The target was a bacterial NifU-like N-terminal domain protein. Its binding site was a largely helical surface, with an acidic patch beside a hydrophobic stretch near the C-terminus.

Target sequence: MADDLNVDVKNLQQEILLKNDGYGVAAFDRMLDPLYRGALSNPDGYARVTGPCGDTMEIFLKFKGDRIEAAAFETDGCGSSAVCGSFAAEMALGKTPDELLDVTGDAILERMGGAPEKEQHCAFLAGETLQEALSNYMIKMTSGGERR

Starting minibinder, 94 residues: HPSPEARRIIAELEAMLAEIAALLAEPDMSITKTFRAKVPAVDYLEDNVDKLSDATVDELYARHQELFERFMERRDEFRREDAQGGGGRRGRRR

This is the structural model for those sequences.
């Protein structure tokens, strides 16, 4: 019956969340294998941001034309920071500067399937670091800096 | 008085700056288009500094810097809207 299937799905979802300490399946799997971790050499855009918790996030971007061709992150934070940095980098790939505005802390949380409330700040740190990496690229490529 | 070559270079730069200003004035400013317009303008100025007086170069860099500051301010406004509730722009700037 449809009611039985719906109950079974809800029970499975609750079991997954309990086993994963409040992380969705996507976040839990990424915690085991945080894709895009590591530095890019000679990045076009780079930022290093320390959040209120003391965790530091670095994001590296390379552009080809108007789109991000490569993205990577590093963090000294715990598994939640690594997951958030990983999804931020993944979501940045192929994006233009306009599209990158949509990669917010909320969007990262949605993509990872949620996180415990106390760890959600890692998504906002990753989103902020991503936007700062873009800002630094744009400053470097325009007269936003001083003329000598 | 600037040479005919300097006048041509200044006119081209003023056209580029006007394009950037027009993009900045759009209510739904495209970050990508505006950034794309700014890079060639900076490059053209830098490629031609030796053909312009120092005063002209300083003025043009100052105008570029003013436009870039306005550009970054507009982008920061969009970021603040997106951060405050996730109710930012959806596909409007592509």
């Amino acid at each position: 019956m449809a009611d039985d299937l719906n109950v079974d799905v809800k029970n499975l979802q609750q079991e997954i969340l309990l086993k994963n300490d409040g992380y969705g399946v996507a976040a839990f799997d990424r915690m085991l294998d945080p894709l895009y971790r590591g530095a890019l050499s000679n990045p076009d855009g780079y930022a290093r941001v320390t959040g209120p918790c003391g965790d530091t996030m670095e994001i590296f971007l390379k552009f080809k034309g108007d789109r991000i061709e490569a993205a990577a992150f590093e963090t000294d934070g715990c598994g939640s920071s690594a997951v958030c940095g990983s999804f931020a980098a993944e979501m940045a790939l192929g994006k233009t500067p306009d599209e990158l505005l949509d990669v917010t802390g909320d969007a990262i949380l949605e993509r990872m399937g949620g996180a415990p409330e106390k760890e959600q700040h890692c998504a906002f740190l990753a989103g902020e670091t991503l936007q700062e990496a873009l800002s630094n690229y744009m400053i470097k490529m325009t007269s936003g800096g001083e003329r000598r | 008085h600037p040479s005919p070559e300097a006048r041509r270079i200044i006119a081209e730069l003023e056209a580029m700056l006007a394009e950037i200003a027009a993009l900045l004035a759009e209510p739904d400013m495209s970050i990508t288009k505006t950034f794309r317009a700014k890079v060639p303008a900076v490059d053209y100025l830098e490629d031609n500094v030796d053909k312009l007086s120092d005063a002209t170069v300083d003025e043009l860099y100052a105008r570029h810097q003013e436009l870039f500051e306005r550009f970054m301010e507009r982008r920061d406004e969009f970021r603040r809207e997106d951060a405050q509730g996730g109710g930012g722009r959806r596909g409007r700037r592509r």

All structures and outcomes here came from computation, not measurement. The binder met the target mainly through its second and third helices. Each variant was made from, and compared with, the best design up to that point, called the parent.

The I31V+R75W+R79V mutant was predicted to bind the target far less avidly than the parent. In the parent, binder Ile31 lay against target Pro97, Asp98 and Leu101. Binder Arg75 hydrogen-bonded to target Gln131 and Ser135, and binder Arg79 also leaned on that glutamine. The variant could not be placed reliably, so the loss could not be traced to any one mutation.

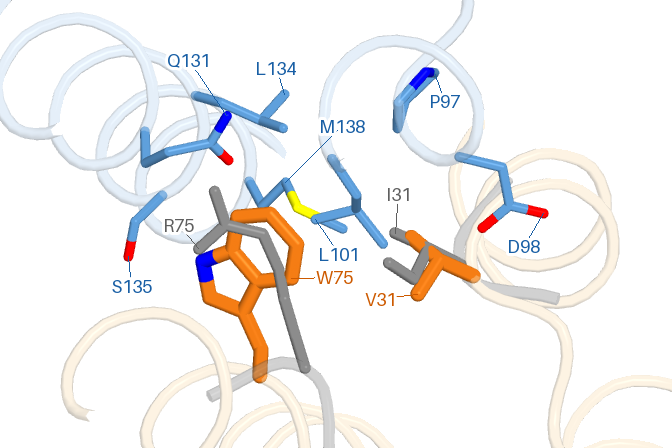
R75W and I31V near target Pro97, Asp98, Gln131 and Met138, with old side chains gray, new ones orange and target residues blue. Each close-up shows one of several predicted models, with close polar atoms joined by dashes; some don't hold up in repeat predictions, and the text doesn't count them.

With R36L+D58P+F68I+R75F, the expected affinity fell sharply. No dependable complex was modelled. In the parent, binder Arg36 formed a salt bridge with target Asp66, and binder Phe68 covered target Met138, Ile139 and Thr142. Removing that charge, shrinking the ring to isoleucine, giving up the hydrogen bonds of binder Arg75 or putting a proline into the third helix could each have contributed.

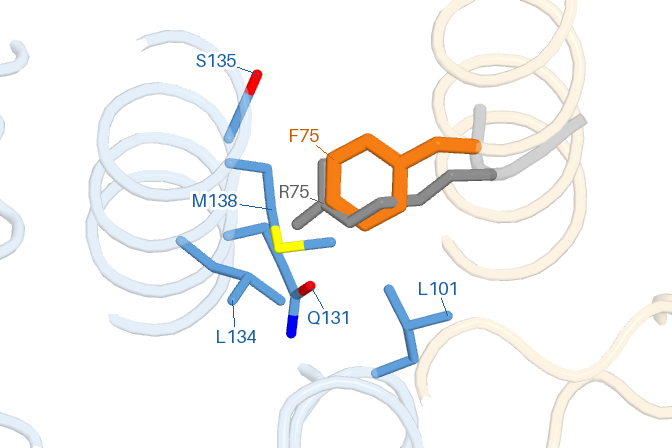
R75F beside target Leu101, Gln131, Leu134, Ser135 and Met138.

Relative to the parent, F35I+R36K+V39G+V57I made the modelled interaction weaker. Binder Lys36 kept the salt bridge to target Asp66, but binder Ile35 no longer reached target Met138. Binder Gly39 only grazed target Met141, and binder position 57 lost its contact with target Arg147. Among other shifts, binder Thr32 lost a hydrogen bond to the backbone of target Asp98. Thinner packing along the second helix was a plausible cause.

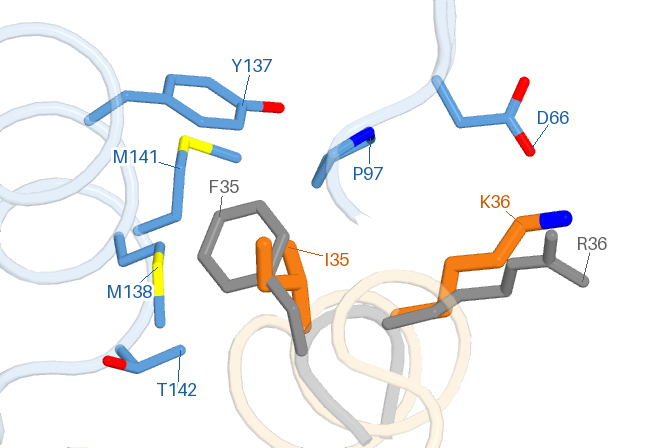
F35I and R36K with target Asp66, Tyr137, Met138 and Met141.

For D82R, the predicted outcome was a gain of affinity. Binder Asp82, on the third helix, had held a negative charge close to target Asp102. Arginine formed a salt bridge with that aspartate and also rested against target Leu101. Turning repulsion into attraction probably explained the gain, and this variant became the parent.

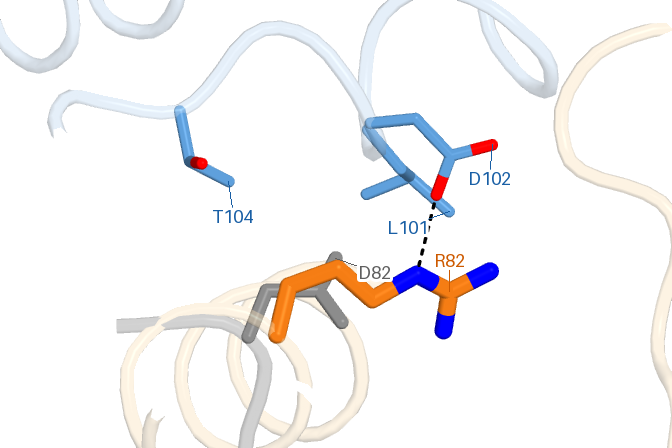
D82R next to target Leu101, Asp102 and Thr104.

The complex with the binder bearing R75T was computed to be far looser than with the parent. Binder Arg75 had done two jobs, hydrogen-bonding to target Gln131 and Ser135 while lying along target Leu134 and Met138. Threonine merely brushed the methionine, and seemed too short to fill this part of the interface.

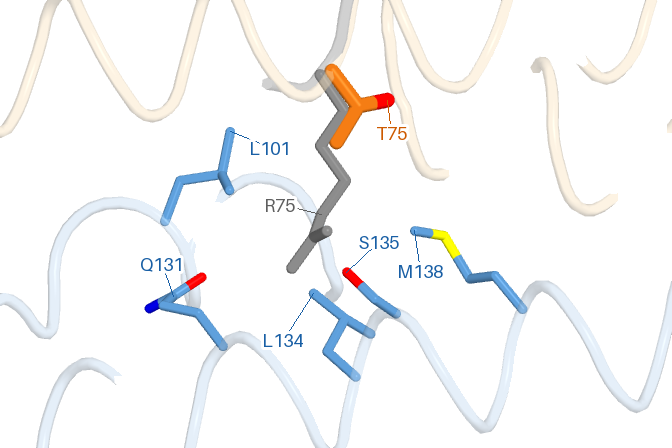
R75T facing target Gln131, Leu134, Ser135 and Met138.

The I31V+R75F+F78M mutant was expected to bind about as well as the parent, and was not kept. Binder Phe75 lacked the arginine's hydrogen bonds but lay against target Leu101, Leu134, Ser135 and Met138. Binder Val31 retained the backbone hydrogen bond to target Asp98, and binder Met78 still met target Leu101. This suggested that aromatic packing could stand in for the polar contacts at position 75.

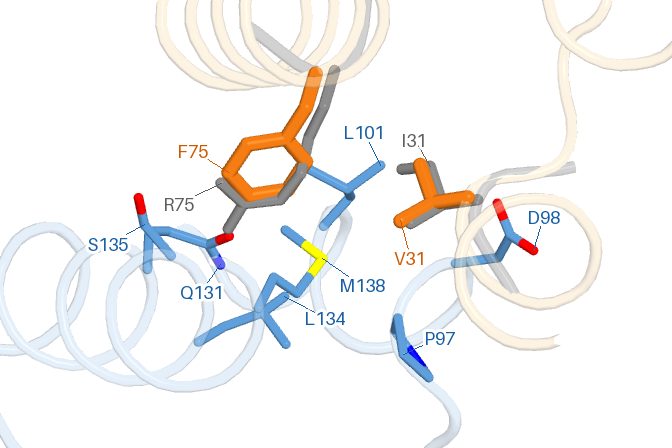
R75F and I31V among target Pro97, Asp98, Leu101, Leu134 and Met138.

With F35L+K38S+R75W, the predicted affinity increased. Binder Trp75 spread across target Gln131, Leu134, Ser135 and Met138. The other mutations reduced contact: binder Leu35 kept target Met138 but gave up Tyr137 and Met141, and binder Ser38 hardly reached target Thr142, where lysine had rested. The broad indole ring may have suited this partly hydrophobic surface, though its effect was not isolated. All three mutations were carried forward.

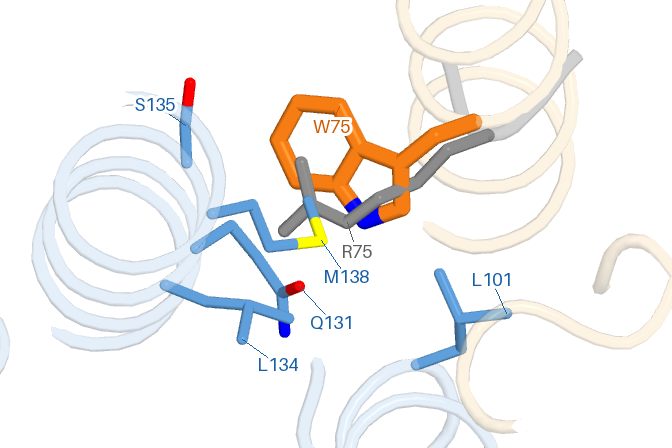
R75W alongside target Gln131, Leu134, Ser135 and Met138.

Compared with the parent, A83R made the computed interaction neither clearly stronger nor weaker. Binder Ala83 had only skimmed target Thr104, whereas arginine reached target Glu128 and formed a salt bridge. The cost of ordering and desolvating a flexible side chain at the edge of the site may have offset the attraction. The parent was retained.

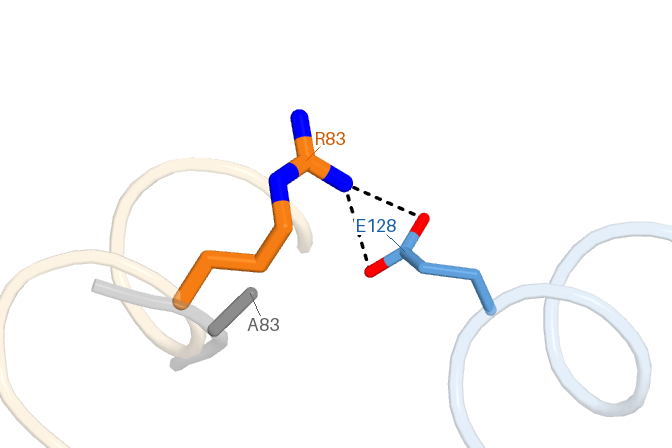
A83R and target Glu128.

For P40A+V49A+K51R+F78M, the prediction was higher affinity, and the variant became the parent. Binder positions 40, 49 and 51 had no lasting contact with the target before or after, and binder Met78 sat on target Leu101 as phenylalanine had. The contacts did not explain the gain. Replacing a proline within the second helix might have steadied the binder's fold, but that was not tested alone.

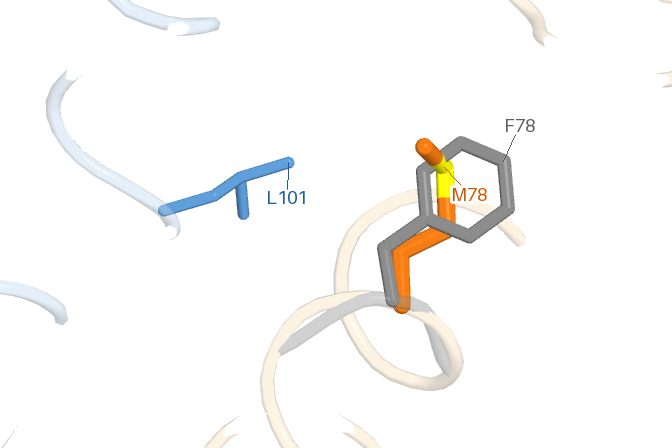
F78M beside target Leu101.

The complex formed by the W75F+G85H+G87Y variant was modelled as about as tight as the parent's. Binder Phe75 kept the tryptophan's contacts with target Leu134, Ser135 and Met138, and exchanged target Gln131 for Leu101. Binder His85 and Tyr87, in the C-terminal tail, found no stable partner. Either ring appeared acceptable at position 75, and the parent stayed as it was.

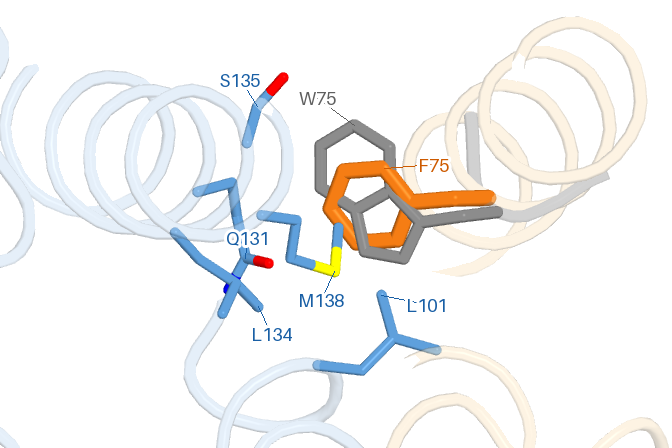
W75F with target Leu101, Gln131, Leu134, Ser135 and Met138.

The I31K+R79K+Q84L mutant was predicted to bind much less avidly than the parent. It yielded no trustworthy binding arrangement. Binder Ile31 had nestled against target Pro97 and Leu101, a nonpolar spot likely to disfavor lysine even with target Asp98 nearby. However, binder Arg79, which touched target Gln131, also changed, as did the noncontacting binder Gln84, so the cause remained uncertain.

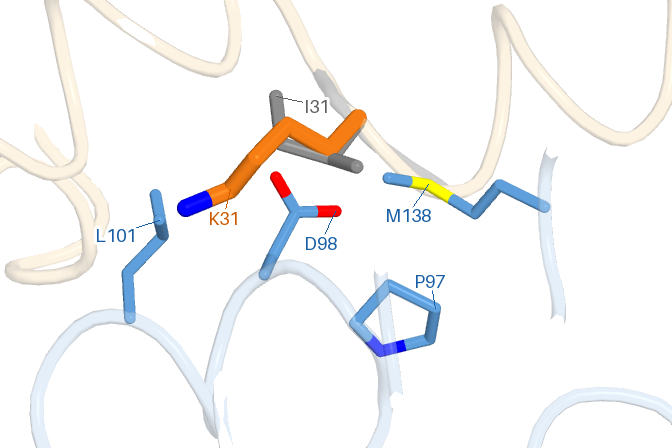
I31K, with the variant superimposed on the parent's pose, near target Pro97, Asp98, Leu101 and Met138.

With R89K, the expected affinity stayed put. Binder Arg89 had paired with target Asp98 in the starting design, but in this parent it had no persistent contact, and neither did lysine. A contact between binder Glu46 and target Gly144 disappeared without evident cost. The mutation was not adopted.

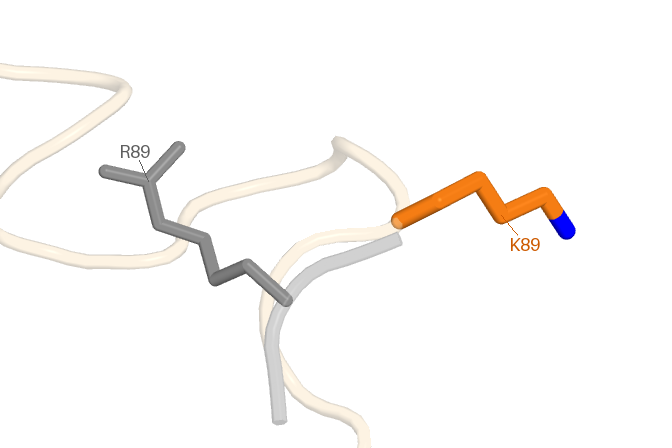
R89K, with the parent superimposed on the variant's pose and no target residue near enough to draw.

Relative to the parent, T32I+S38N+F68W+A83P weakened the predicted interaction. Binder Thr32 had hydrogen-bonded to both the side chain and the backbone of target Asp98. Isoleucine, lacking a hydroxyl, kept the packing but only the bond made by its own backbone, and binder Ser30 also lost its bond to that aspartate. This erosion may have outweighed new contacts from binder Trp68 to target Met138 and from binder Gly85 to target Asp106. Binder positions 38 and 83 remained marginal.

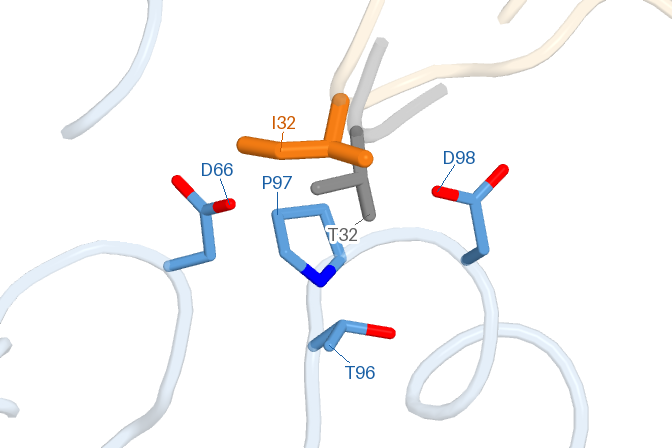
T32I among target Asp66, Thr96, Pro97 and Asp98.

For G86N, the predicted outcome was essentially no change in affinity. Binder Gly86, in the tail, had made only glancing contact with target Asp106, and asparagine made none that lasted. There was apparently little to lose at this position, and the parent was kept.

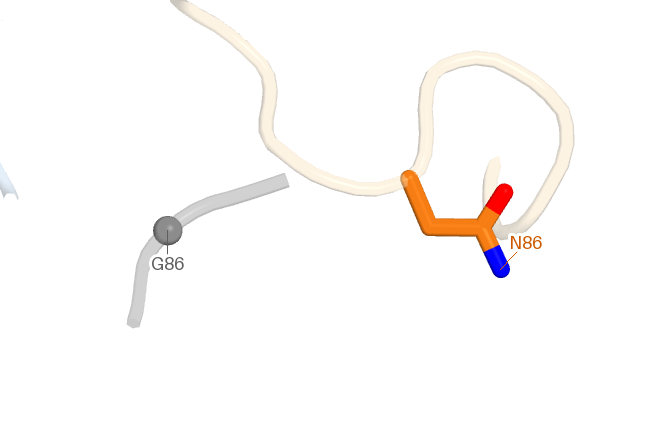
G86N, with the parent overlaid on the variant's pose and no target residue within drawing range.

The complex with the binder bearing R36A+F68D+R79L+R82E was expected to be much looser than with the parent. No reliable placement emerged, so only the parent's contacts offered clues. The mutations removed the arginines that paired with target Asp66 and Asp102, and would have returned a negative charge beside the latter. They also put a carboxylate where binder Phe68 had covered target Ile139 and Thr142, and replaced binder Arg79 next to target Gln131. Several of these changes probably acted together.

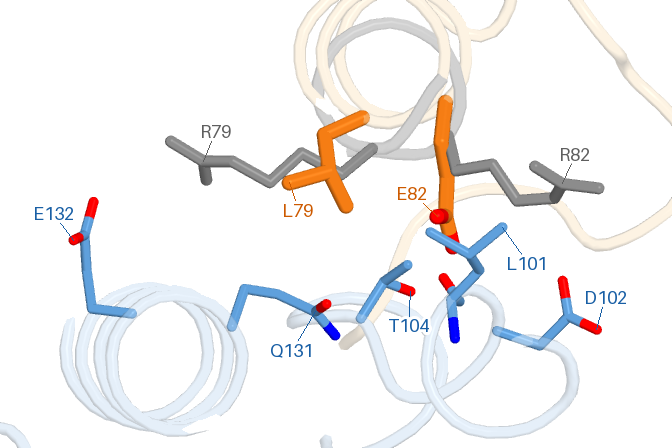
R79L and R82E, with the variant overlaid on the parent's pose, near target Leu101, Asp102, Gln131 and Glu132.

The best design overall carried F35L+K38S+P40A+V49A+K51R+R75W+F78M+D82R. It was predicted to bind far better than the starting design, and its interface was modelled with confidence.

Final sequence: HPSPEARRIIAELEAMLAEIAALLAEPDMSITKTLRASVAAVDYLEDNADRLSDATVDELYARHQELFERFMERWDEMRRERAQGGGGRRGRRR

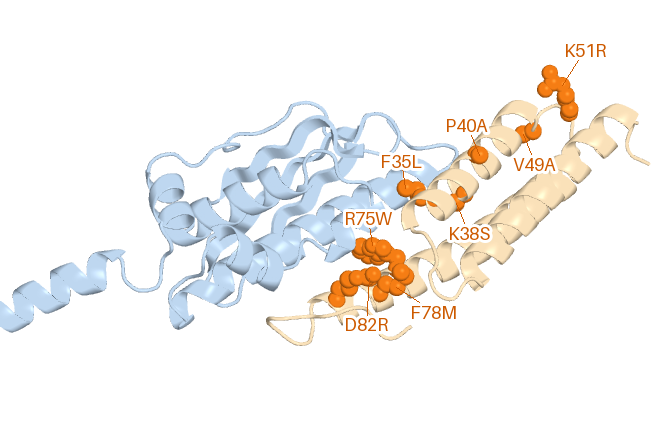
The whole final complex, with the target pale blue, the binder pale orange and side chains that differ from the start as orange spheres.

On the target's acidic patch, the predictions favored hydrogen-bond donors and positive charge. Binder Ser30, Thr32 and the backbone of Ile31 converged on target Asp98, while binder Arg36 and Arg82 paired with target Asp66 and Asp102, respectively. Arginine at position 82 was the only gain tied to a single mutation. An added salt bridge to target Glu128 brought no clear benefit.

On the hydrophobic surface, the predictions favored a large side chain at binder position 75, over target Leu134 and Met138. Tryptophan, phenylalanine and arginine each served there in suitable backgrounds. Around it, the best design used nonpolar residues: binder Ile31 and Met78 on target Leu101, and binder Leu35, Val39, Val42, Phe68, Phe71 and Met72 along the target helix from Ser135 to Thr142.

The clearest things to avoid were a short side chain such as threonine at binder position 75 and an acid at 82. Combined mutations also argued, less directly, against charge at binder positions 31 and 68, loss of the hydroxyl at 32 or the positive charge at 36, and glycine at 39. The changes tried in the binder's tail from position 85 onward offered no predicted advantage.